Scientist: The target is bacterial ribosomal RNA large subunit methyltransferase H: MTINVVTIAKPEKDCYTQLCDHFAKMSKRFATVETNDLFSAKVTRAQESGRDAARKMYEELFRPWMGRGFTIALDPAGKEMDSEAFAKLIADKADVTFLIGGAFGHSREFLNRCDKVVSLSTMTMSHKIAKVVLFEQIYRALAINHHHPYHK

The starting minibinder is: GLKAKKKKLAKLKKIIKKYEKEVKGIYKKLKKKGLSDKERAKLKAELEKTEDEADVVLAASSKLNKTIRKIEVDAQ

Here is the predicted structure of the unmutated complex.
Amino acid sequence: MTINVVTIAKPEKDCYTQLCDHFAKMSKRFATVETNDLFSAKVTRAQESGRDAARKMYEELFRPWMGRGFTIALDPAGKEMDSEAFAKLIADKADVTFLIGGAFGHSREFLNRCDKVVSLSTMTMSHKIAKVVLFEQIYRALAINHHHPYHK
Amino acid sequence: GLKAKKKKLAKLKKIIKKYEKEVKGIYKKLKKKGLSDKERAKLKAELEKTEDEADVVLAASSKLNKTIRKIEVDAQ
């Protein structure tokens, strides 16, 4: 099983990436969890041009990833679910690809092309915190699916 | 080694910041009133060339960053 976490973000190395990498390492016994940070100088310009231009540029960067297994977009408009439902969502799949947009999120058209749209919370979180939460929830879901006692 | 990779990454990040300033400068010129169609086309071509050059460095930086992160996680 391979889980790809694909993000519109400049490559960084900070406390948030350390936490994400920690959970990816813990997940290794169950699945390969990989992070892929996508960025282009055109993203900066598109974001200065506005929300629609930014979202279109994110879609261009995501294009090579849209054929890689079951696609899950993270978006505030997505479905909220508990840990057991999230574990079922990713169960029995060879490849899963999570798509995290830039500051302007995803267009409705892009969300409609994904297999699922998930919301991590009704609360607003920074993109870096949301990514850490996602990696922890992936590990928790894998633990549930493999009967590891991490989840109570 | 890891120290050499970190030095290379820091150098690439400085180059990326230089490109970011160049791109922003060109975009600001494109927003000026009174540009001819010829001047606008020239600036757009310069912008795209500069962005393409920046993306080569960004790709190298992204790959190196991922390599460094993997080495550090595996050492824990």

Colleague: Every structure and binding outcome here comes from a model, not a measurement.

Scientist: Is E20D/L47F/L58S/V73F something I'd regret ordering?

Colleague: Probably; predicted binding gets far worse. Originally, Glu20 in binder helix 1 pairs with target Lys10, while helix 2's Leu47, Leu58 and Val73 rest on target Arg45, Phe39 to Ala41, and Asp21 and Lys25, respectively. Serine would shed much of Leu58's nonpolar surface, but this candidate has no reliable pose to show which mutation matters.

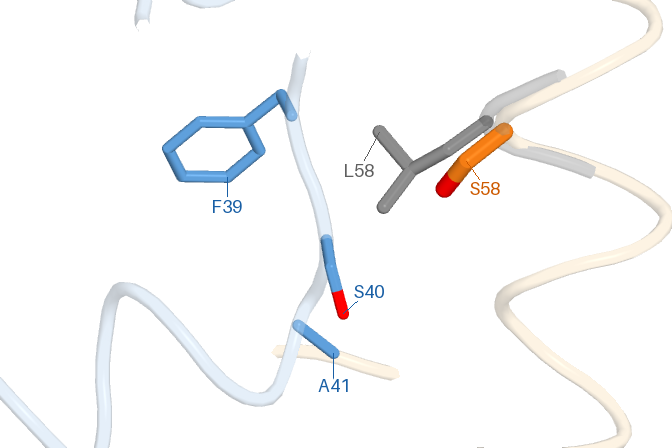
L58S overlaid on the earlier pose near target Phe39, Ser40 and Ala41, with the old side chain gray, the new orange and target residues blue. Throughout, dashed lines are the polar contacts of just the one model drawn; the text counts only contacts that most of the models share.

Scientist: Does S61A/S62N/N65S/V73A improve or worsen binding?

Colleague: It worsens predicted binding greatly, leaving no dependable pose. In helix 2, Ser62 and Asn65 originally touch target Pro11 and hydrogen-bond to the backbone of target Asp37 and Glu12, respectively. Changing their lengths may break those bonds.

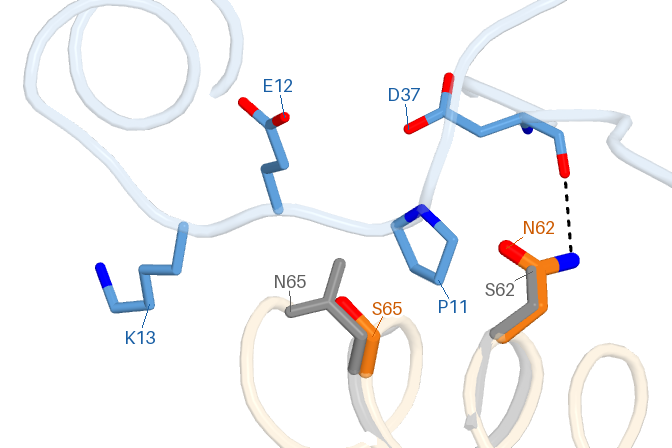
S62N and N65S near target Pro11, Glu12 and Asp37.

Scientist: If S61Y/R69V were built, would it beat the starting design?

Colleague: Probably not; it's predicted to fall far short, with no trustworthy pose. Binder Ser61 only grazes target Pro11, but helix 2's Arg69 forms salt bridges with target Asp21 and Asp37. Valine has neither that reach nor that charge, though the bulky tyrosine could also be responsible.

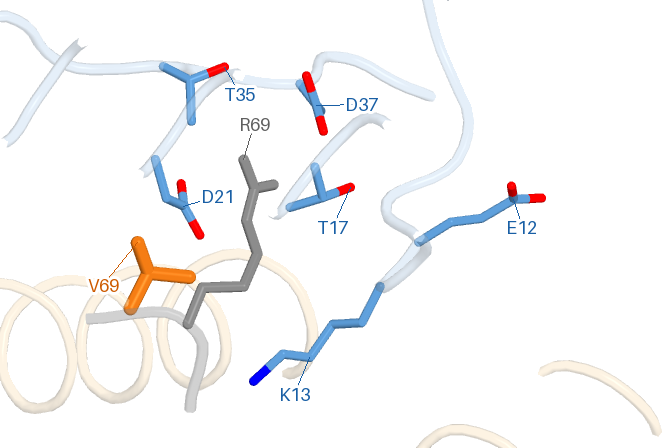
R69V near target Thr17, Asp21 and Asp37.

Scientist: Does L58Y leave binding unchanged?

Colleague: No, predicted binding goes up, making this the working design. Like the leucine, binder Tyr58 lies against target Phe39, Ser40 and Ala41. The partners are the same, so I can only infer that a broad aromatic ring covers them better.

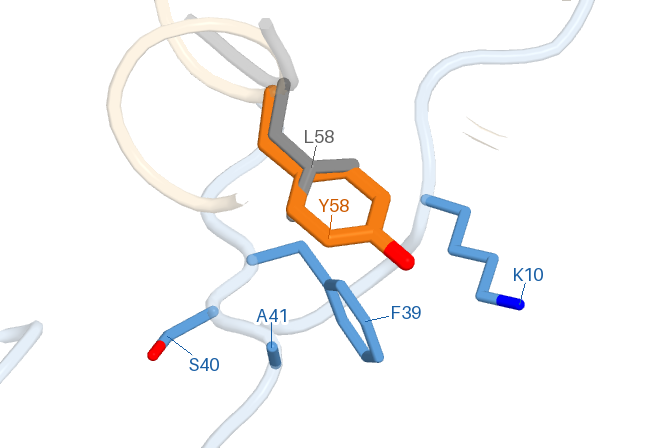
L58Y near target Phe39, Ser40 and Ala41.

Scientist: Would I regret ordering R69Q/E72R?

Colleague: Probably; predicted binding drops sharply. Binder Gln69 touches target Thr35 but loses both of the arginine's salt bridges. One turn along, Arg72 pairs with target Asp21, giving up the glutamate's bridge to target Lys13. Relocating the positive charge apparently cannot replace the original network.

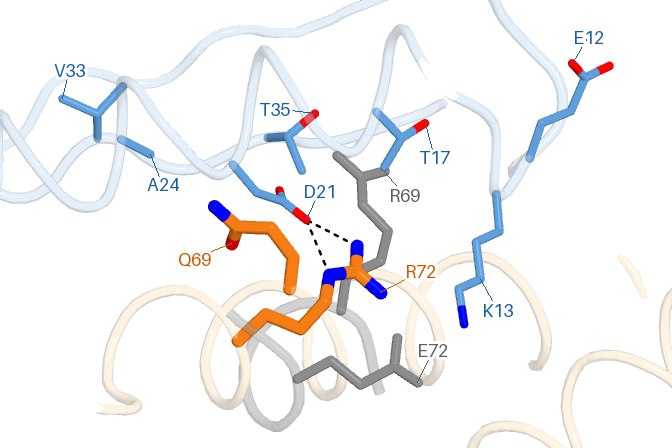
R69Q and E72R near target Lys13, Asp21 and Thr35.

Scientist: Can you tell me whether Y27R helps or hurts?

Colleague: It hurts predicted binding. Helix 1's Tyr27 lies against target Arg45. Arginine keeps that contact and gains a salt bridge to target Glu48, but puts two positive charges together, and binder Leu47 loses touch with Arg45. The repulsion may outweigh the bridge here.

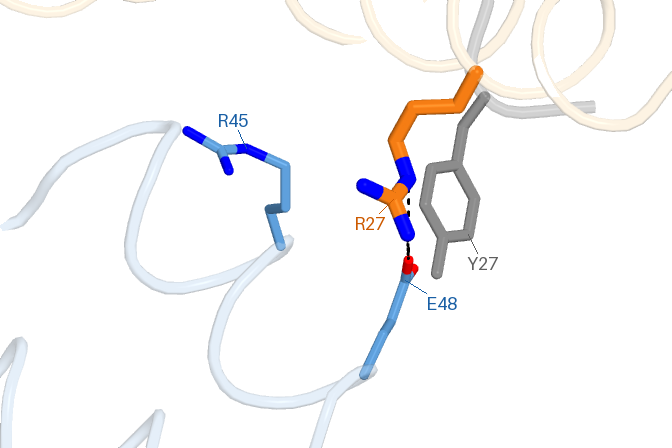
Y27R near target Arg45 and Glu48.

Scientist: Would L9W/K13Q/S61A/N65V beat the working design?

Colleague: Most likely, yes; it's predicted to bind far better and becomes the working design. In helix 1, Trp9 reaches target Pro11 and Glu12, where leucine made no lasting contact, and Gln13 brushes Pro11. In helix 2, Ala61 settles onto Pro11, and Val65 trades asparagine's backbone hydrogen bond for packing on target Pro11 and Lys13. Binder Tyr58 also shifts from Ser40 toward Pro11. Surrounding the proline's ring with nonpolar groups plausibly explains the gain, though no mutation is isolated.

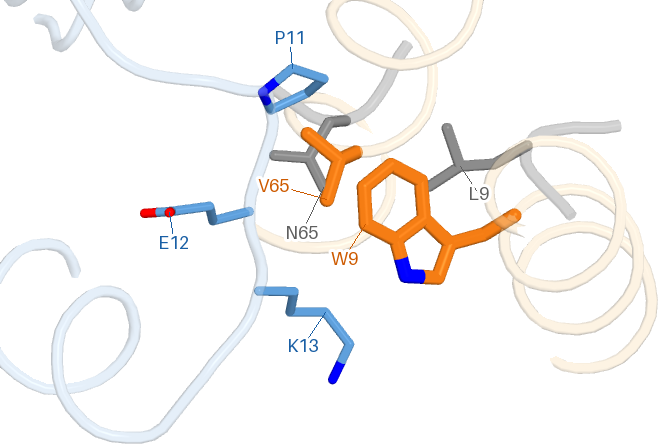
N65V and L9W near target Pro11, Glu12 and Lys13.

Scientist: Does binding stay the same with V73Y/D74Y?

Colleague: No, predicted binding goes down. Near the end of helix 2, Tyr73 keeps valine's contact with target Asp21 and its backbone hydrogen bond to target Lys25, but stops packing against that lysine. Tyr74 gains contact with target Lys28, which aspartate only brushed. Two large rings may fit this charged edge poorly.

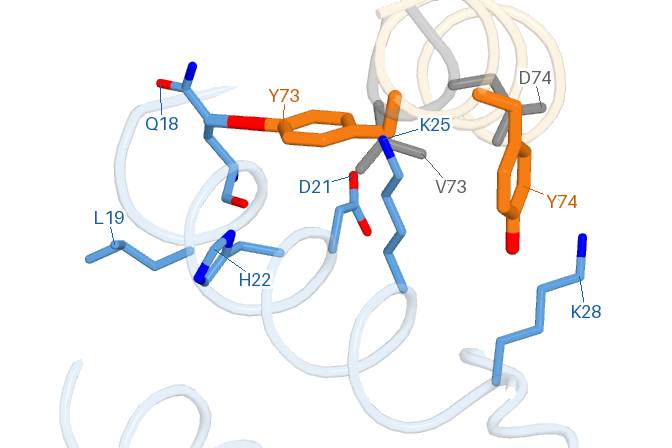
V73Y and D74Y near target Asp21, Lys25 and Lys28.

Scientist: Is Y27H/E51R/K66Q/R69E an order I'd regret?

Colleague: Probably; predicted binding is much worse. Two helix 2 charge reversals turn salt bridges into likely repulsions: Arg51 faces target Arg45, and Glu69 faces target Asp21. Binder His27 loses the tyrosine's contacts with target Arg45 and Ser49, while Gln66 keeps a hydrogen bond to target Asn36 but loses the one to Thr35's backbone.

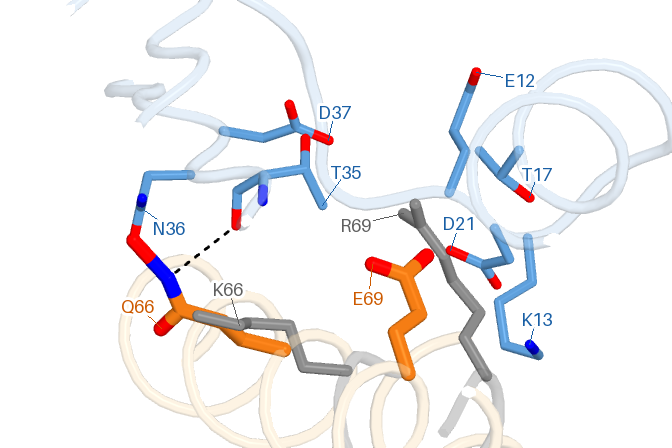
R69E and K66Q near target Asp21, Thr35 and Asn36.

Scientist: Which way does E51S/V73I move binding?

Colleague: Down, in the prediction. Binder Ser51 hydrogen-bonds to target Arg45 but loses glutamate's salt bridge and its contact with target Ala41. Binder Ile73 keeps valine's contacts and adds target His22. That addition, and a new bridge from binder Glu48 to Arg45, apparently don't compensate.

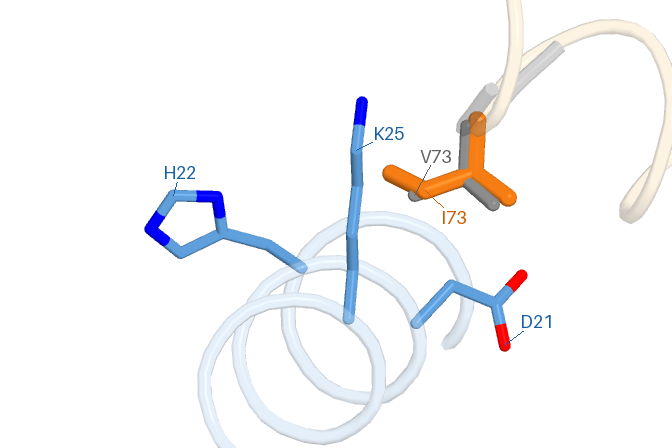
V73I near target Asp21, His22 and Lys25.

Scientist: Assuming V23L/Y27R/V65T/A75L were built, would it outdo the working design?

Colleague: Probably not; they're predicted to be about even, so the working design stays. Binder Leu23, in helix 1, newly grazes target Ala41, Thr65 keeps valine's contacts, and Leu75 stays clear of the target. Arg27 again pairs with target Glu48. It hurt alone earlier, so the other mutations or the changed background may offset it.

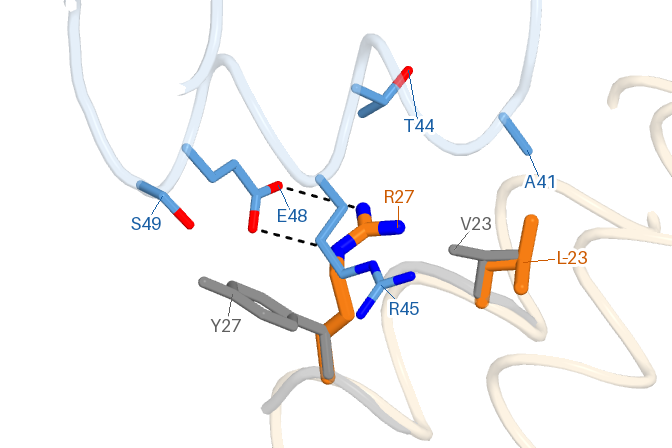
Y27R and V23L near target Ala41, Arg45 and Glu48.

Scientist: Does V23L/S62I leave binding where it is?

Colleague: No, predicted binding rises, and this becomes the working design. Binder Ile62 packs against target Pro11, which the serine was only skimming, and Leu23 again grazes target Ala41. Serine had already lost its hydrogen bond to target Asp37, so a nonpolar replacement probably costs little. Either mutation could contribute.

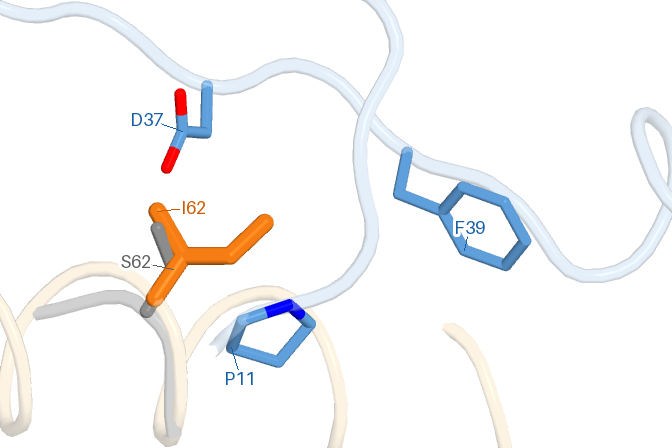
S62I near target Pro11, Asp37 and Phe39.

Scientist: Would ordering L23K/E51R/K66R/K70V be a mistake?

Colleague: Probably; predicted binding falls steeply, with no credible pose. Removing binder Lys70 might ease repulsion from target Lys28, but Arg51 and Lys23 would bring positive charge toward the target's Ala41 and Arg45 patch. Arg66 could also disturb the lysine's hydrogen bonds.

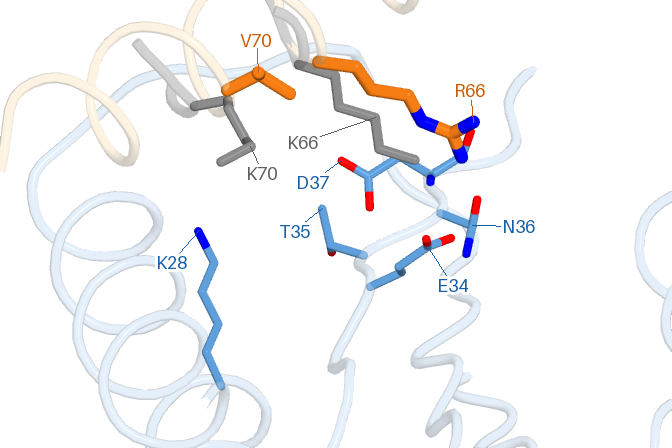
K66R and K70V overlaid on the earlier pose near target Lys28, Thr35 and Asn36.

Scientist: Does E51M/K66Y strengthen or weaken binding?

Colleague: It greatly weakens predicted binding, and the pose changes. Binder Met51 brushes target Tyr139 and Ala143, while Tyr66 meets target Ile129. Losing the salt bridge to target Arg45 and hydrogen bonds to Thr35 and Asn36 may leave too little to hold the original placement.

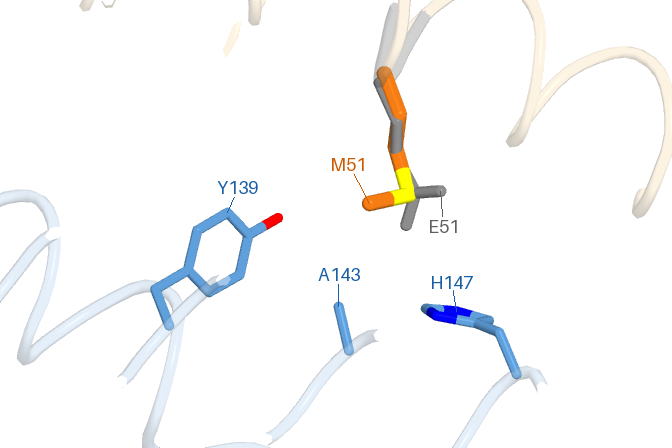
E51M near target Tyr139 and Ala143, with the old binder overlaid on the new pose.

Scientist: Would E51Q/R69N come out ahead of the working design?

Colleague: Probably not; it's predicted to fall short, also in a different pose. Binder Gln51 hydrogen-bonds to target Tyr139, and Asn69 to target Tyr16 and Ser126. Neutral amides cannot form the old salt bridges, which suggests those charges help position helix 2.

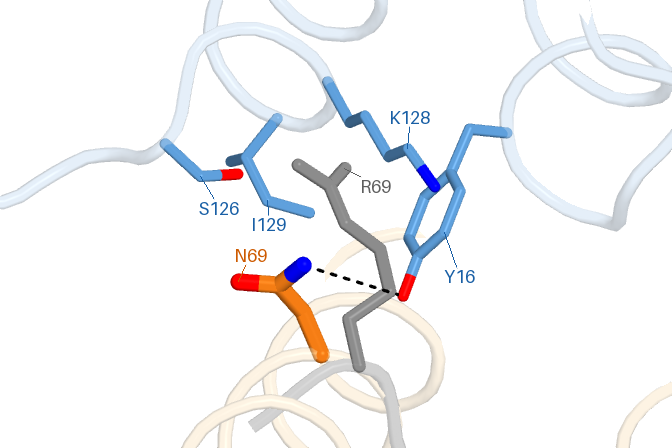
R69N near target Tyr16, Ser126 and Ile129, with the old binder overlaid on the new pose.

Scientist: Is binding unchanged by I16S/E51P/D55E/V65T?

Colleague: No, predicted binding plunges, and no pose is convincing. Proline at binder position 51 removes the salt bridge and may distort helix 2. Lengthening binder Asp55 could upset its hydrogen bonds to target Ser40 and Ala41's backbone. Ser16 and Thr65 add polarity near target Pro11, though Thr65 was tolerated in an earlier combination.

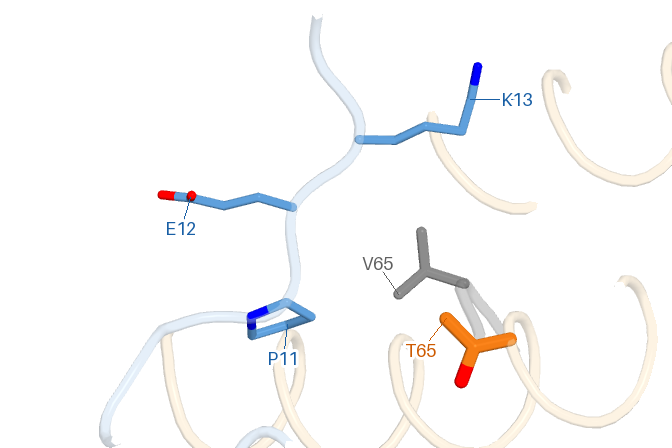
V65T overlaid on the earlier pose near target Pro11, Glu12 and Lys13.

Scientist: Is L47I/A54L/K70M/D74Q something I'd regret ordering?

Colleague: Not really; predicted binding is about unchanged, so the working design stays. Along helix 2, Leu54 gains packing on target Ala41 while Ile47 slackens against target Arg45. Met70 removes a like charge near target Lys28, but Gln74 gives up a salt bridge to it. These trades may cancel.

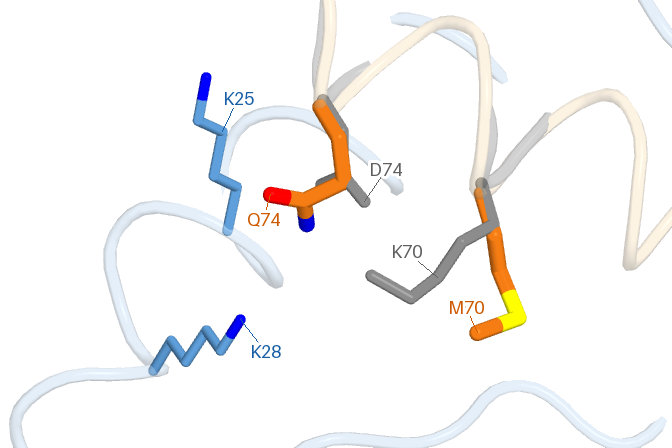
D74Q and K70M near target Lys25 and Lys28.

Scientist: Which design is best overall?

Colleague: The one carrying L9W/K13Q/V23L/L58Y/S61A/S62I/N65V, predicted to bind far better than the start, with a confidently modelled interface: GLKAKKKKWAKLQKIIKKYEKELKGIYKKLKKKGLSDKERAKLKAELEKTEDEADVVYAAAIKLVKTIRKIEVDAQ

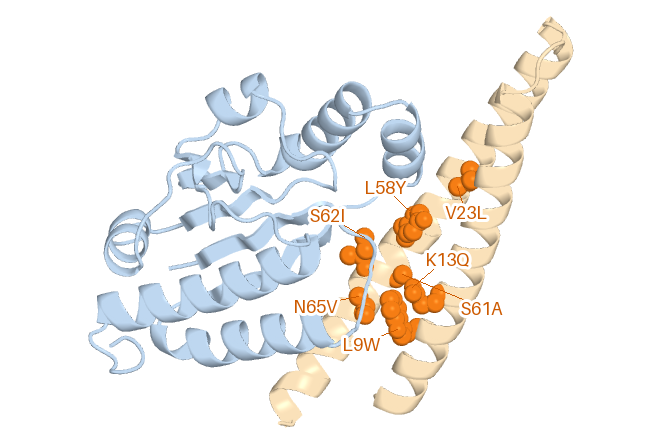
The final complex, with the target pale blue, the binder pale orange and side chains that differ from the start as orange spheres.

Scientist: What does this target want from a binder?

Colleague: The predictions favor a nonpolar cluster around target Pro11, formed by binder Trp9, Tyr58, Ala61, Ile62 and Val65. Tyr58, the only gain shown by a lone mutation, also covers target Phe39 and Ala41.

They also favor keeping complementary charges along helix 2: Glu51 for target Arg45, and Arg69 for target Asp21 and Asp37. Every candidate replacing either binder residue is predicted to bind worse, although each carries other mutations. The best design also retains hydrogen bonds from binder Asp55 and Lys66, salt bridges from Glu20 and Glu72 to target Lys10 and Lys13, Tyr27 against target Arg45, and compact Val73 beside target Asp21 and Lys25.

The predictions argue against neutralizing or reversing the charges at binder positions 51 and 69, putting proline within helix 2, or placing large rings at both 73 and 74. A new salt bridge alone is no reason to expect tighter binding, especially when it brings like charges together.